User: The target is an Mss4-like protein: MPIKSYSDLGGKWPTGIVRCPFDSCNTRIIALTPQLASTEVLLENAPSMAAQGKSFLQVNDVWDFDNVGVSRTAPDLEKSEAVGQLSKVERLLICGECDKGPIGFAGYVNAQDSDVKNLRYYLSCDTVKYDV
The starting nanobody, numbered sequentially: QVQLVESGGGLVQPGGSLRLSCAASGRDGRLTNFDFLAWFRQAPGQGLEAVATIYVATGSTYYADSVKGRFTISRDNSKNTLYLQMNSLRAEDTAVYYCAALKIFGGSPKYWGQGTLVTVSS

In silico complex, binder last:
């Protein structure tokens, strides 16, 4: 089955697998479930991702990822800005297998929060690919 | 390469106790290399449930409501082993228990053991 882009989904969310978009990698990032699809949100002030787009999926439990990495910081993130429900974007997400990205970002709802279990994660809909 | 191997499962009566062990090995398999270590369980016909998690950097622990006060996650870095102490066991604790390790800073795949069966039955 061919791997699909976000635009190929045509506004529909089948079940399947969210995969790394980068050449020769194709590793599983997270299961595409109705629950995950229902989190789709437009984030106007999101950091730049590897592909253009403002639509994101929200992942609230790091254990839902099959494969993910978190960068330390990028220069663009040194200035704290609110994005959607986040008071501060803290990290960029990368593929845990090939180390390429950004495929998403993470941060805290409350800027004073530092408890890693309270991180919220966003995946770029336009950056990742869909095996559906 | 990381290998996680669970042990300590078995048959136990309600009210009893078991201690599960998860021995980690392999080139990158030091428990101190991970950000999160956890025990999950899967009862027959059910999805995976996170039972207990430890955040390695601080030692902070988190438990499912269903096991709070009865289960304790711990580790022994000198033995490179994660533990789950399960006390006051109930029939609903019957499941295959898996240990898991995740490194998100610097990235890696999530690692799983093959599981150990715990059966709580009178």
């Amino acid at each position: 089955m061919p791997i699909k882009s976000y635009s190929d989904l045509g506004g529909k969310w089948p079940t399947g697998i969210v995969r790394c978009p980068f050449d020769s990698c194709n590793t599983r990032i997270i299961a595409l479930t109705p629950q995950l699809a229902s989190t789709e949100v437009l984030l106007e002030n999101a950091p730049s991702m590897a592909a253009q787009g403002k639509s994101f999926l929200q992942v609230n439990d790091v254990w839902d990822f099959d494969n993910v990495g978190v960068s330390r910081t990028a220069p663009d993130l040194e200035k704290s800005e609110a994005v959607g429900q986040l008071s501060k974007v803290e990290r960029l997400l990368i593929c845990g297998e090939c180390d390429k990205g950004p495929i998403g970002f993470a941060g805290y709802v409350n800027a004073q929060d530092s408890d890693v279990k309270n991180l919220r994660y966003y995946l770029s809909c336009d950056t990742v690919k869909y095996d559906v | 390469q990381v290998q996680l191997v669970e042990s300590g499962g078995g048959l136990v009566q309600p009210g009893g106790s078991l201690r599960l062990s998860c021995a980690a090995s392999g080139r990158d398999g030091r428990l101190t290399n991970f950000d999160f270590l956890a025990w999950f369980r899967q009862a027959p016909g059910q999805g995976l449930e996170a039972v207990a998690t430890i955040y390695v950097a601080t030692g902070s622990t988190y438990y499912a409501d269903s096991v709070k006060g009865r289960f304790t996650i711990s580790r022994d870095n000198s033995k490179n082993t994660l533990y789950l102490q399960m006390n006051s066991l109930r029939a609903e604790d019957t499941a295959v228990y898996y240990c898991a390790a995740l490194k998100i800073f610097g990235g890696s795949p999530k690692y799983w053991g093959q599981g150990t069966l715990v059966t709580v039955s009178s």

Advisor: All structures and binding outcomes here are computed, not measured.

User: How does the first step, Tyr55Trp+Ala101Leu+Lys103Ile, fare against the starting nanobody?

Advisor: It is predicted to fare far worse. In CDR2, Tyr55 rests against target Val116, while both CDR3 residues only graze the target. The variant has no reliable pose, leaving the cause open. The start remains the incumbent.

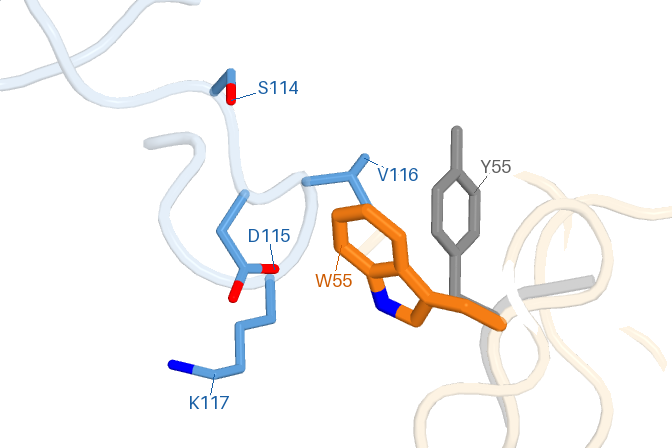
Tyr55Trp overlaid on the earlier pose, with the old side chain gray, the new one orange and target Ser114 to Lys117 blue. Throughout, dashed lines are the polar contacts of just the one model drawn; the text goes by what most predictions agree on, which may be fewer bonds.

User: Does Thr58Ser+Gly106Asp gain affinity?

Advisor: No, predicted affinity falls. Thr58 in CDR2 has no stable contact, and Gly106 in CDR3 brushes target Val70 and Asp99. Such sparse contacts do not explain the loss.

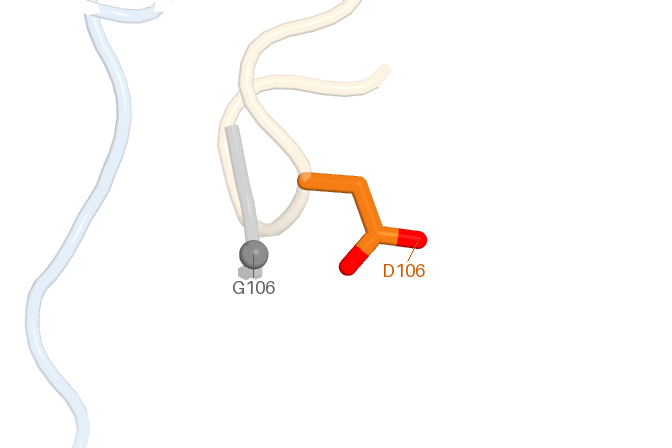
Gly106Asp, with no target residue near enough to draw.

User: Is Leu31Ile+Tyr55Asp+Ser108Asn tighter or looser than the incumbent?

Advisor: Looser, in the model. Leu31 in CDR1 has no lasting contact, and Ser108 in CDR3 only skims the target. Losing Tyr55's packing against target Val116 may matter, but no dependable pose confirms it.

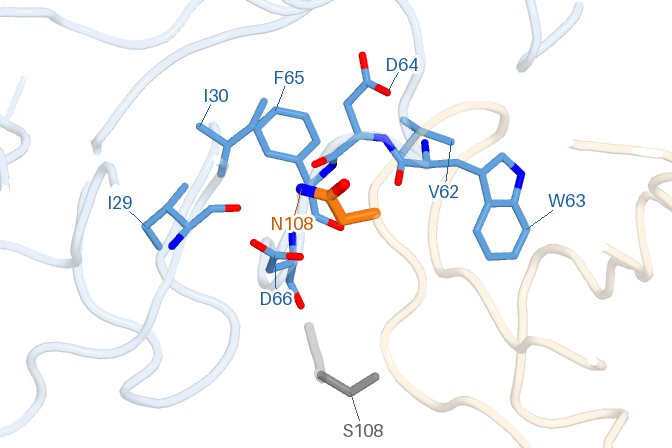
Ser108Asn overlaid on the earlier pose, with target residues including Val62 to Asp66.

User: How does Leu37Ile+Ile104Trp compare?

Advisor: It is predicted to fare worse. Leu37 in CDR1 grazes target Trp63. Ile104 in CDR3 sits against target Val62 and Val70, sharing a backbone hydrogen bond with the latter. A bulky indole could disturb that pairing.

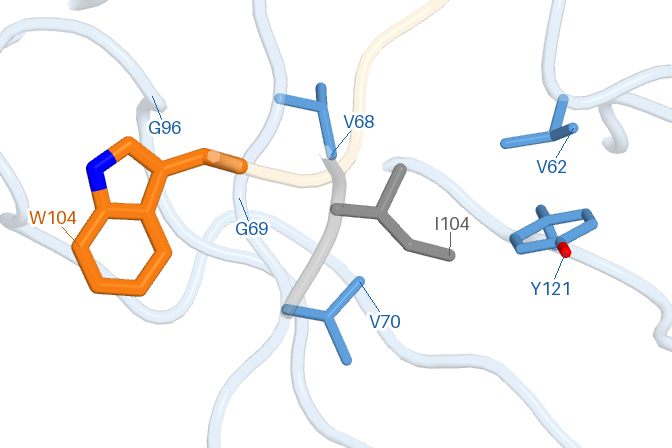
Ile104Trp with target Val62, Val68, Val70 and Tyr121.

User: Does Tyr55Asn+Ile104Trp+Gly107Ala improve affinity?

Advisor: No, computed affinity drops sharply. This step replaces two packing residues, Tyr55 and Ile104, and adds a methyl where CDR3 skims target Val68, Gly69 and Gly96. Any of these could contribute.

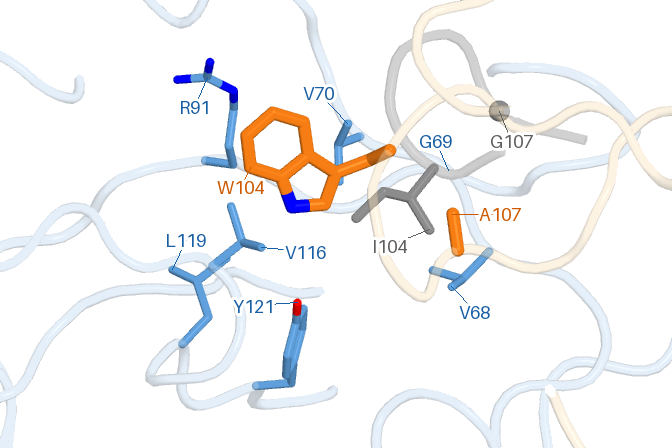
Ile104Trp+Gly107Ala with target Val68, Gly69, Val70 and Tyr121.

User: Is Thr53Leu+Gly106Phe+Pro109Asn a tighter or looser binder?

Advisor: Looser, by prediction. Thr53 in CDR2 only brushes target Trp63, and both CDR3 residues are similarly peripheral. Replacing glycine and proline may reshape the loop, though the contacts give no clear explanation.

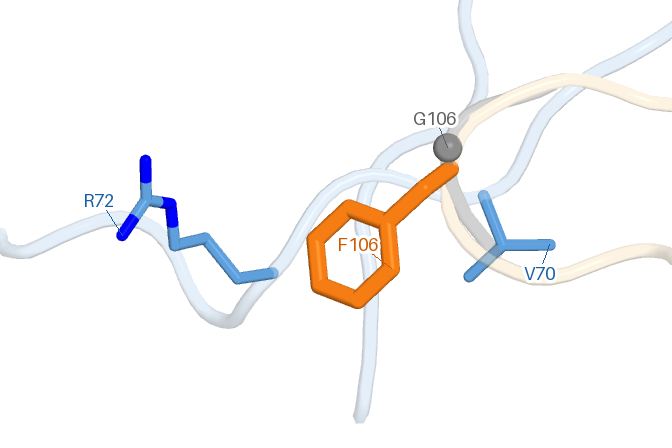
Gly106Phe with target Val70 and Arg72.

User: How does Tyr62Glu+Ile104Phe+Phe105Val fare?

Advisor: Worse, in the model. Tyr62 in CDR2 hydrogen-bonds to target Asp115 and leans on Lys117, while Phe105 in CDR3 lies against target Val70 and Arg91. Glutamate might repel the aspartate, and the reshaped CDR3 pair might fit target Val70 poorly.

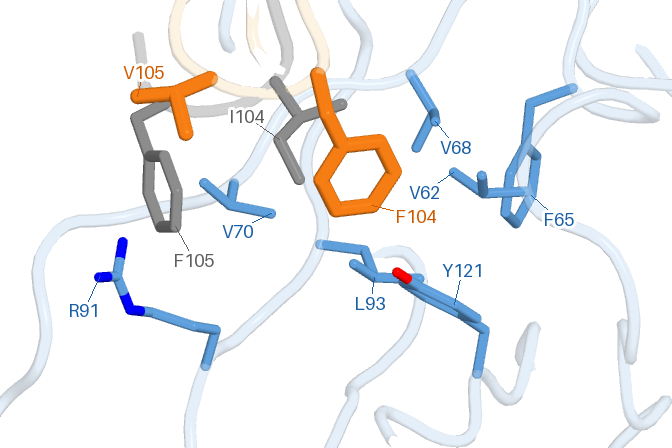
Ile104Phe+Phe105Val with target Val62, Val70, Arg91 and Tyr121.

User: Does Leu102Tyr+Pro109Ser raise affinity?

Advisor: No, it lowers predicted affinity. In CDR3, Leu102 nestles against target Val62 and Trp63, while Pro109 makes only glancing contacts. Tyrosine's rigid ring may fit badly, but the variant cannot be placed reliably.

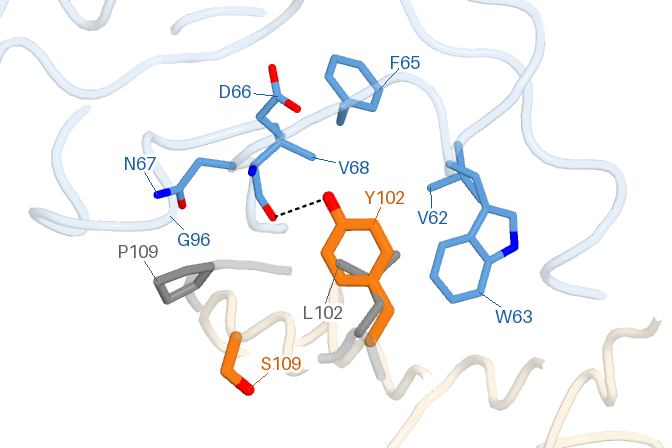
Leu102Tyr+Pro109Ser with target Val62, Trp63, Asp66 and Asn67.

User: Is Phe36Leu+Tyr55Asp+Ser60Asn tighter or looser?

Advisor: Tighter, by prediction, and it becomes the incumbent. In CDR1, Leu36 keeps target Trp63 and Val116 as partners and trades Val62 for Lys117. Asp55 replaces ring packing with a hydrogen bond to the backbone of target Val116. Previously unengaged, binder positions 60 and 58 now hydrogen-bond to target Asp115. Binder Asp35 and Thr53 also gain packing.

This polar network plausibly offsets the like charges of binder Asp55 and target Asp115. Tyr55Asp appears in an earlier loss, so its value may depend on its partners.

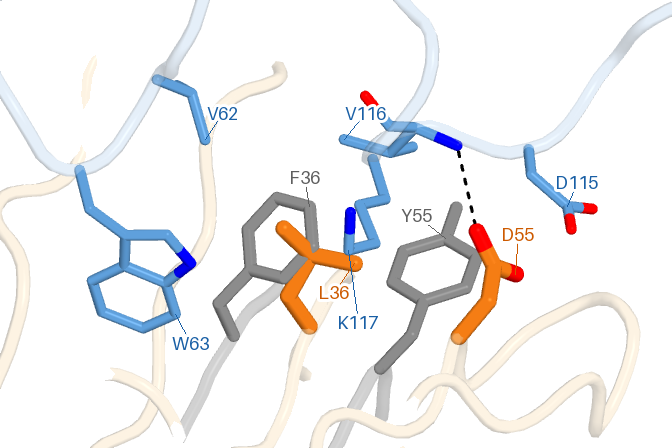
Phe36Leu+Tyr55Asp with target Val62, Trp63 and Asp115 to Lys117.

User: How does Leu102Arg+Ser108Asn fare against this incumbent?

Advisor: It is predicted to fare far worse. Ser108 merely grazes target Val68, whereas Leu102 makes hydrophobic contact with target Val62 and Trp63. A charge there could be costly in this combination, though no trustworthy pose shows it.

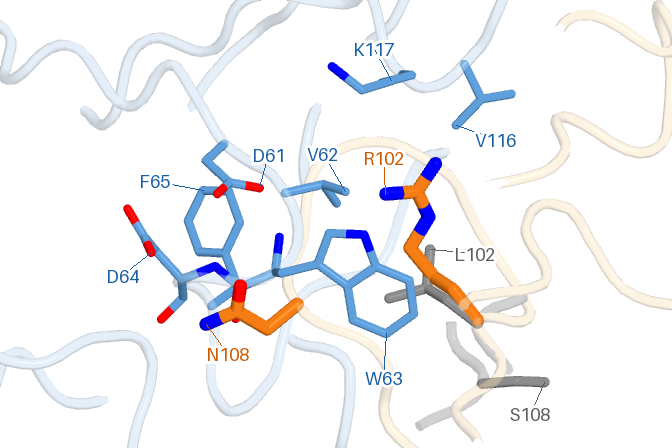
Leu102Arg+Ser108Asn overlaid on the earlier pose, with target Asp61 to Phe65, Val116 and Lys117.

User: Does Arg30Ser+Thr58Ser+Ser108Asn gain affinity?

Advisor: Yes, predicted affinity improves greatly, and all three substitutions carry forward. Asn108 turns a light touch on target Val68 into packing and a backbone-to-backbone hydrogen bond. Ser58 keeps its hydrogen bond to target Asp115 without threonine's packing, and position 30 in CDR1 stays unengaged. Binder Tyr62 and Phe105 also reach target Asn118 and Ser71, respectively.

Firmer CDR3 anchoring is a plausible cause, but Ser108Asn and Thr58Ser both appear in earlier losses, and no substitution is isolated.

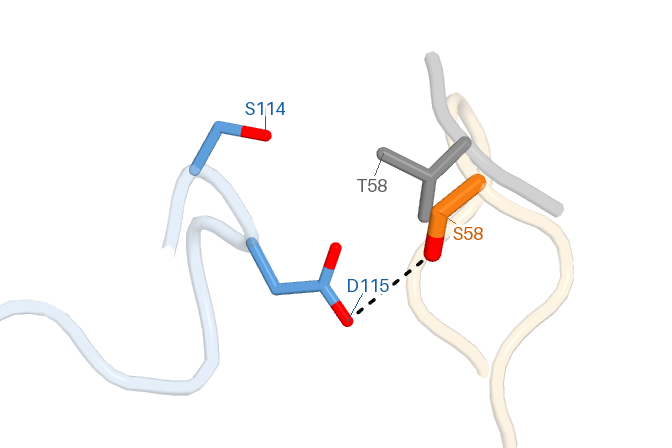
Thr58Ser with target Ser114 and Asp115.

User: Is Leu31Ile+Val56Asn+Leu102Arg tighter or looser?

Advisor: Much looser, in the model, with no credible pose. Neither Leu31 nor CDR2's Val56 holds the target steadily. Only Leu102 does, though the other two could support loop shape.

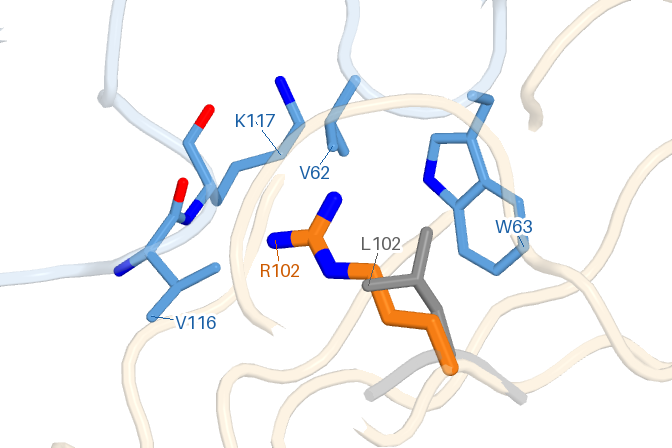
Leu102Arg overlaid on the earlier pose, with target Val62, Trp63, Val116 and Lys117.

User: How does Leu31Ile+Leu102Arg fare?

Advisor: Far worse, by prediction, so the loss does not require Val56Asn. Leu102's contact with target Val62 and Trp63 is again at stake, but Leu31Ile may share the responsibility.

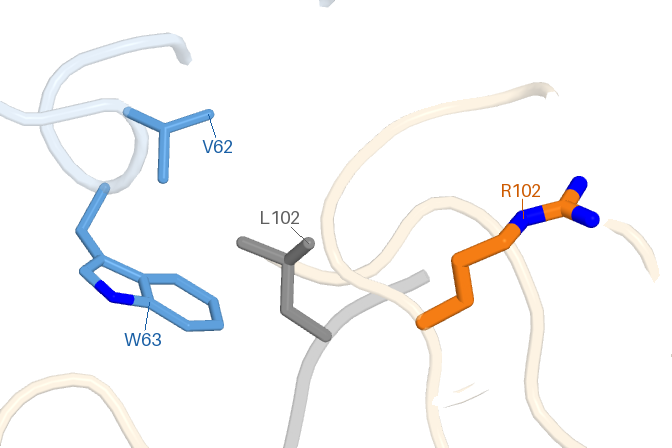
Leu102Arg with target Val62 and Trp63.

User: Does Leu102Arg+Pro109Ser improve affinity?

Advisor: Yes, computed affinity improves, making this the incumbent. Arg102 preserves the packing against target Val62 and Trp63 and adds a hydrogen bond to the backbone of target Phe65, as suits a long aliphatic stem with a polar tip. Position 109 has no stable contact before or after. Binder Lys110 regains a salt bridge with target Asp66, and Phe105 and Asn108 pick up target Leu119 and Gly96. Packing against target Ser71, Arg72 and Asn118 is lost.

Given arginine's earlier losses, removing proline may let CDR3 accommodate it, though neither substitution is tested alone.

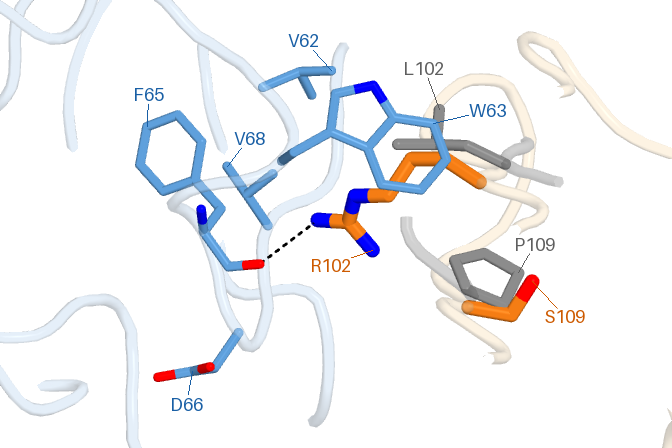
Leu102Arg+Pro109Ser with target Val62, Trp63, Phe65 and Asp66.

User: Is Asp55Ile+Arg102Lys tighter or looser than that?

Advisor: Much looser, by prediction. Ile55 lies against target Val116 and Lys117 and removes the like-charge pairing, but forfeits the backbone hydrogen bond. Lys102 keeps target Trp63 while losing Val62 and the bond to Phe65. Binder Asp35 also leaves target Val116. Apparently, hydrophobic packing and positive charge do not make up for these specific contacts.

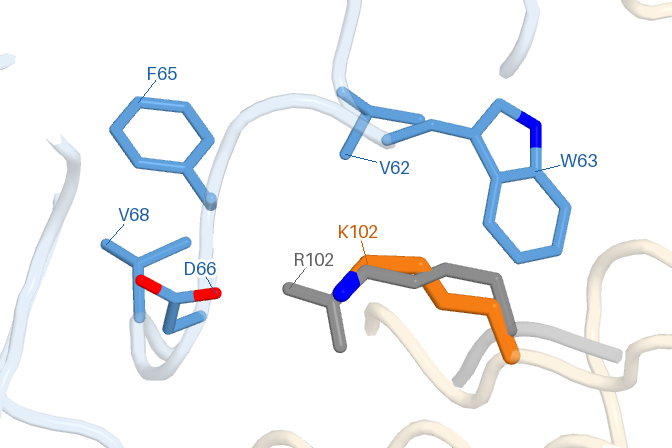
Arg102Lys with target Val62, Trp63 and Phe65.

User: How does Asp55Leu+Tyr62Ile+Gly107Ala fare?

Advisor: Far worse, in the model, with no reliable pose. Asp55 bonds to the backbone of target Val116, and Tyr62 to target Asp115 and Asn118. Aliphatic side chains cannot make those hydrogen bonds, which probably contributes. Gly107 only brushes target Val68, and its role is unresolved.

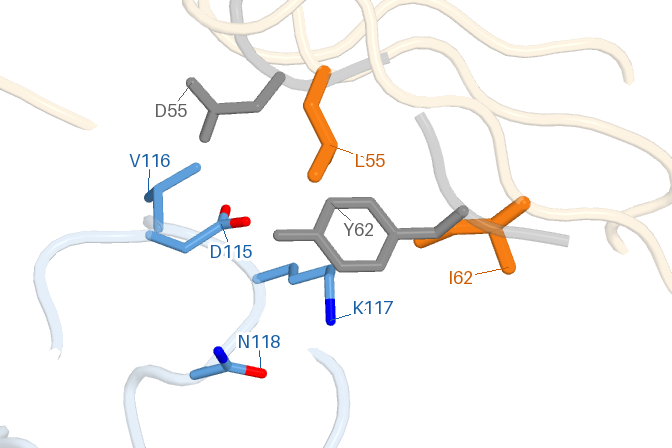
Asp55Leu+Tyr62Ile with target Asp115 to Asn118.

User: Which design is best overall, and what does this target want?

Advisor: The best carries Arg30Ser+Phe36Leu+Tyr55Asp+Thr58Ser+Ser60Asn+Leu102Arg+Ser108Asn+Pro109Ser. It is predicted to bind far better than the start, with a confidently modelled interface.

Its sequence: QVQLVESGGGLVQPGGSLRLSCAASGRDGSLTNFDLLAWFRQAPGQGLEAVATIDVASGNTYYADSVKGRFTISRDNSKNTLYLQMNSLRAEDTAVYYCAARKIFGGNSKYWGQGTLVTVSS

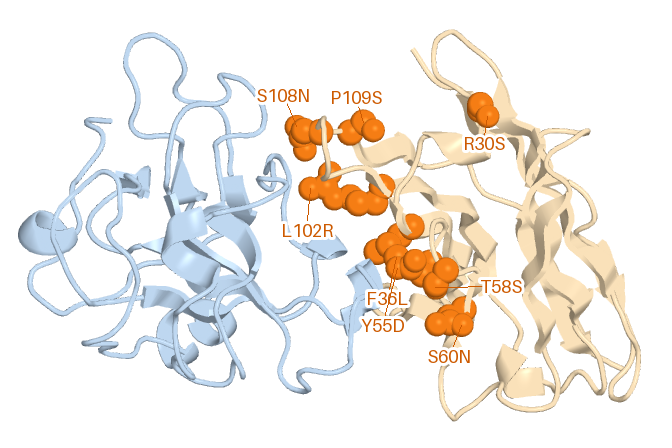
The final complex, with the target pale blue, the binder pale orange and side chains that differ from the start as orange spheres.

The predictions favor nonpolar cover for target Trp63, supplied by binder Leu36, Ala38, Ala100 and framework Phe40, with Ile104 and Phe105 covering target Val70 and Val116. They also favor hydrogen bonds from CDR3 to the target's backbone, through Arg102, Asn108, Lys110 and the main chain of Ile104, with Lys110 also pairing with target Asp66. In CDR2, they favor hydrogen-bonding side chains: Ser58, Asn60 and Tyr62 around target Asp115, and Asp55 at the backbone of target Val116.

They disfavor combinations with aromatics at binder position 104, tyrosine or lysine at 102, aliphatic residues at 55, or replacements for Tyr62. Arg102 is favored only alongside Ser109. Because every step bundles substitutions, these preferences are best treated as depending on context.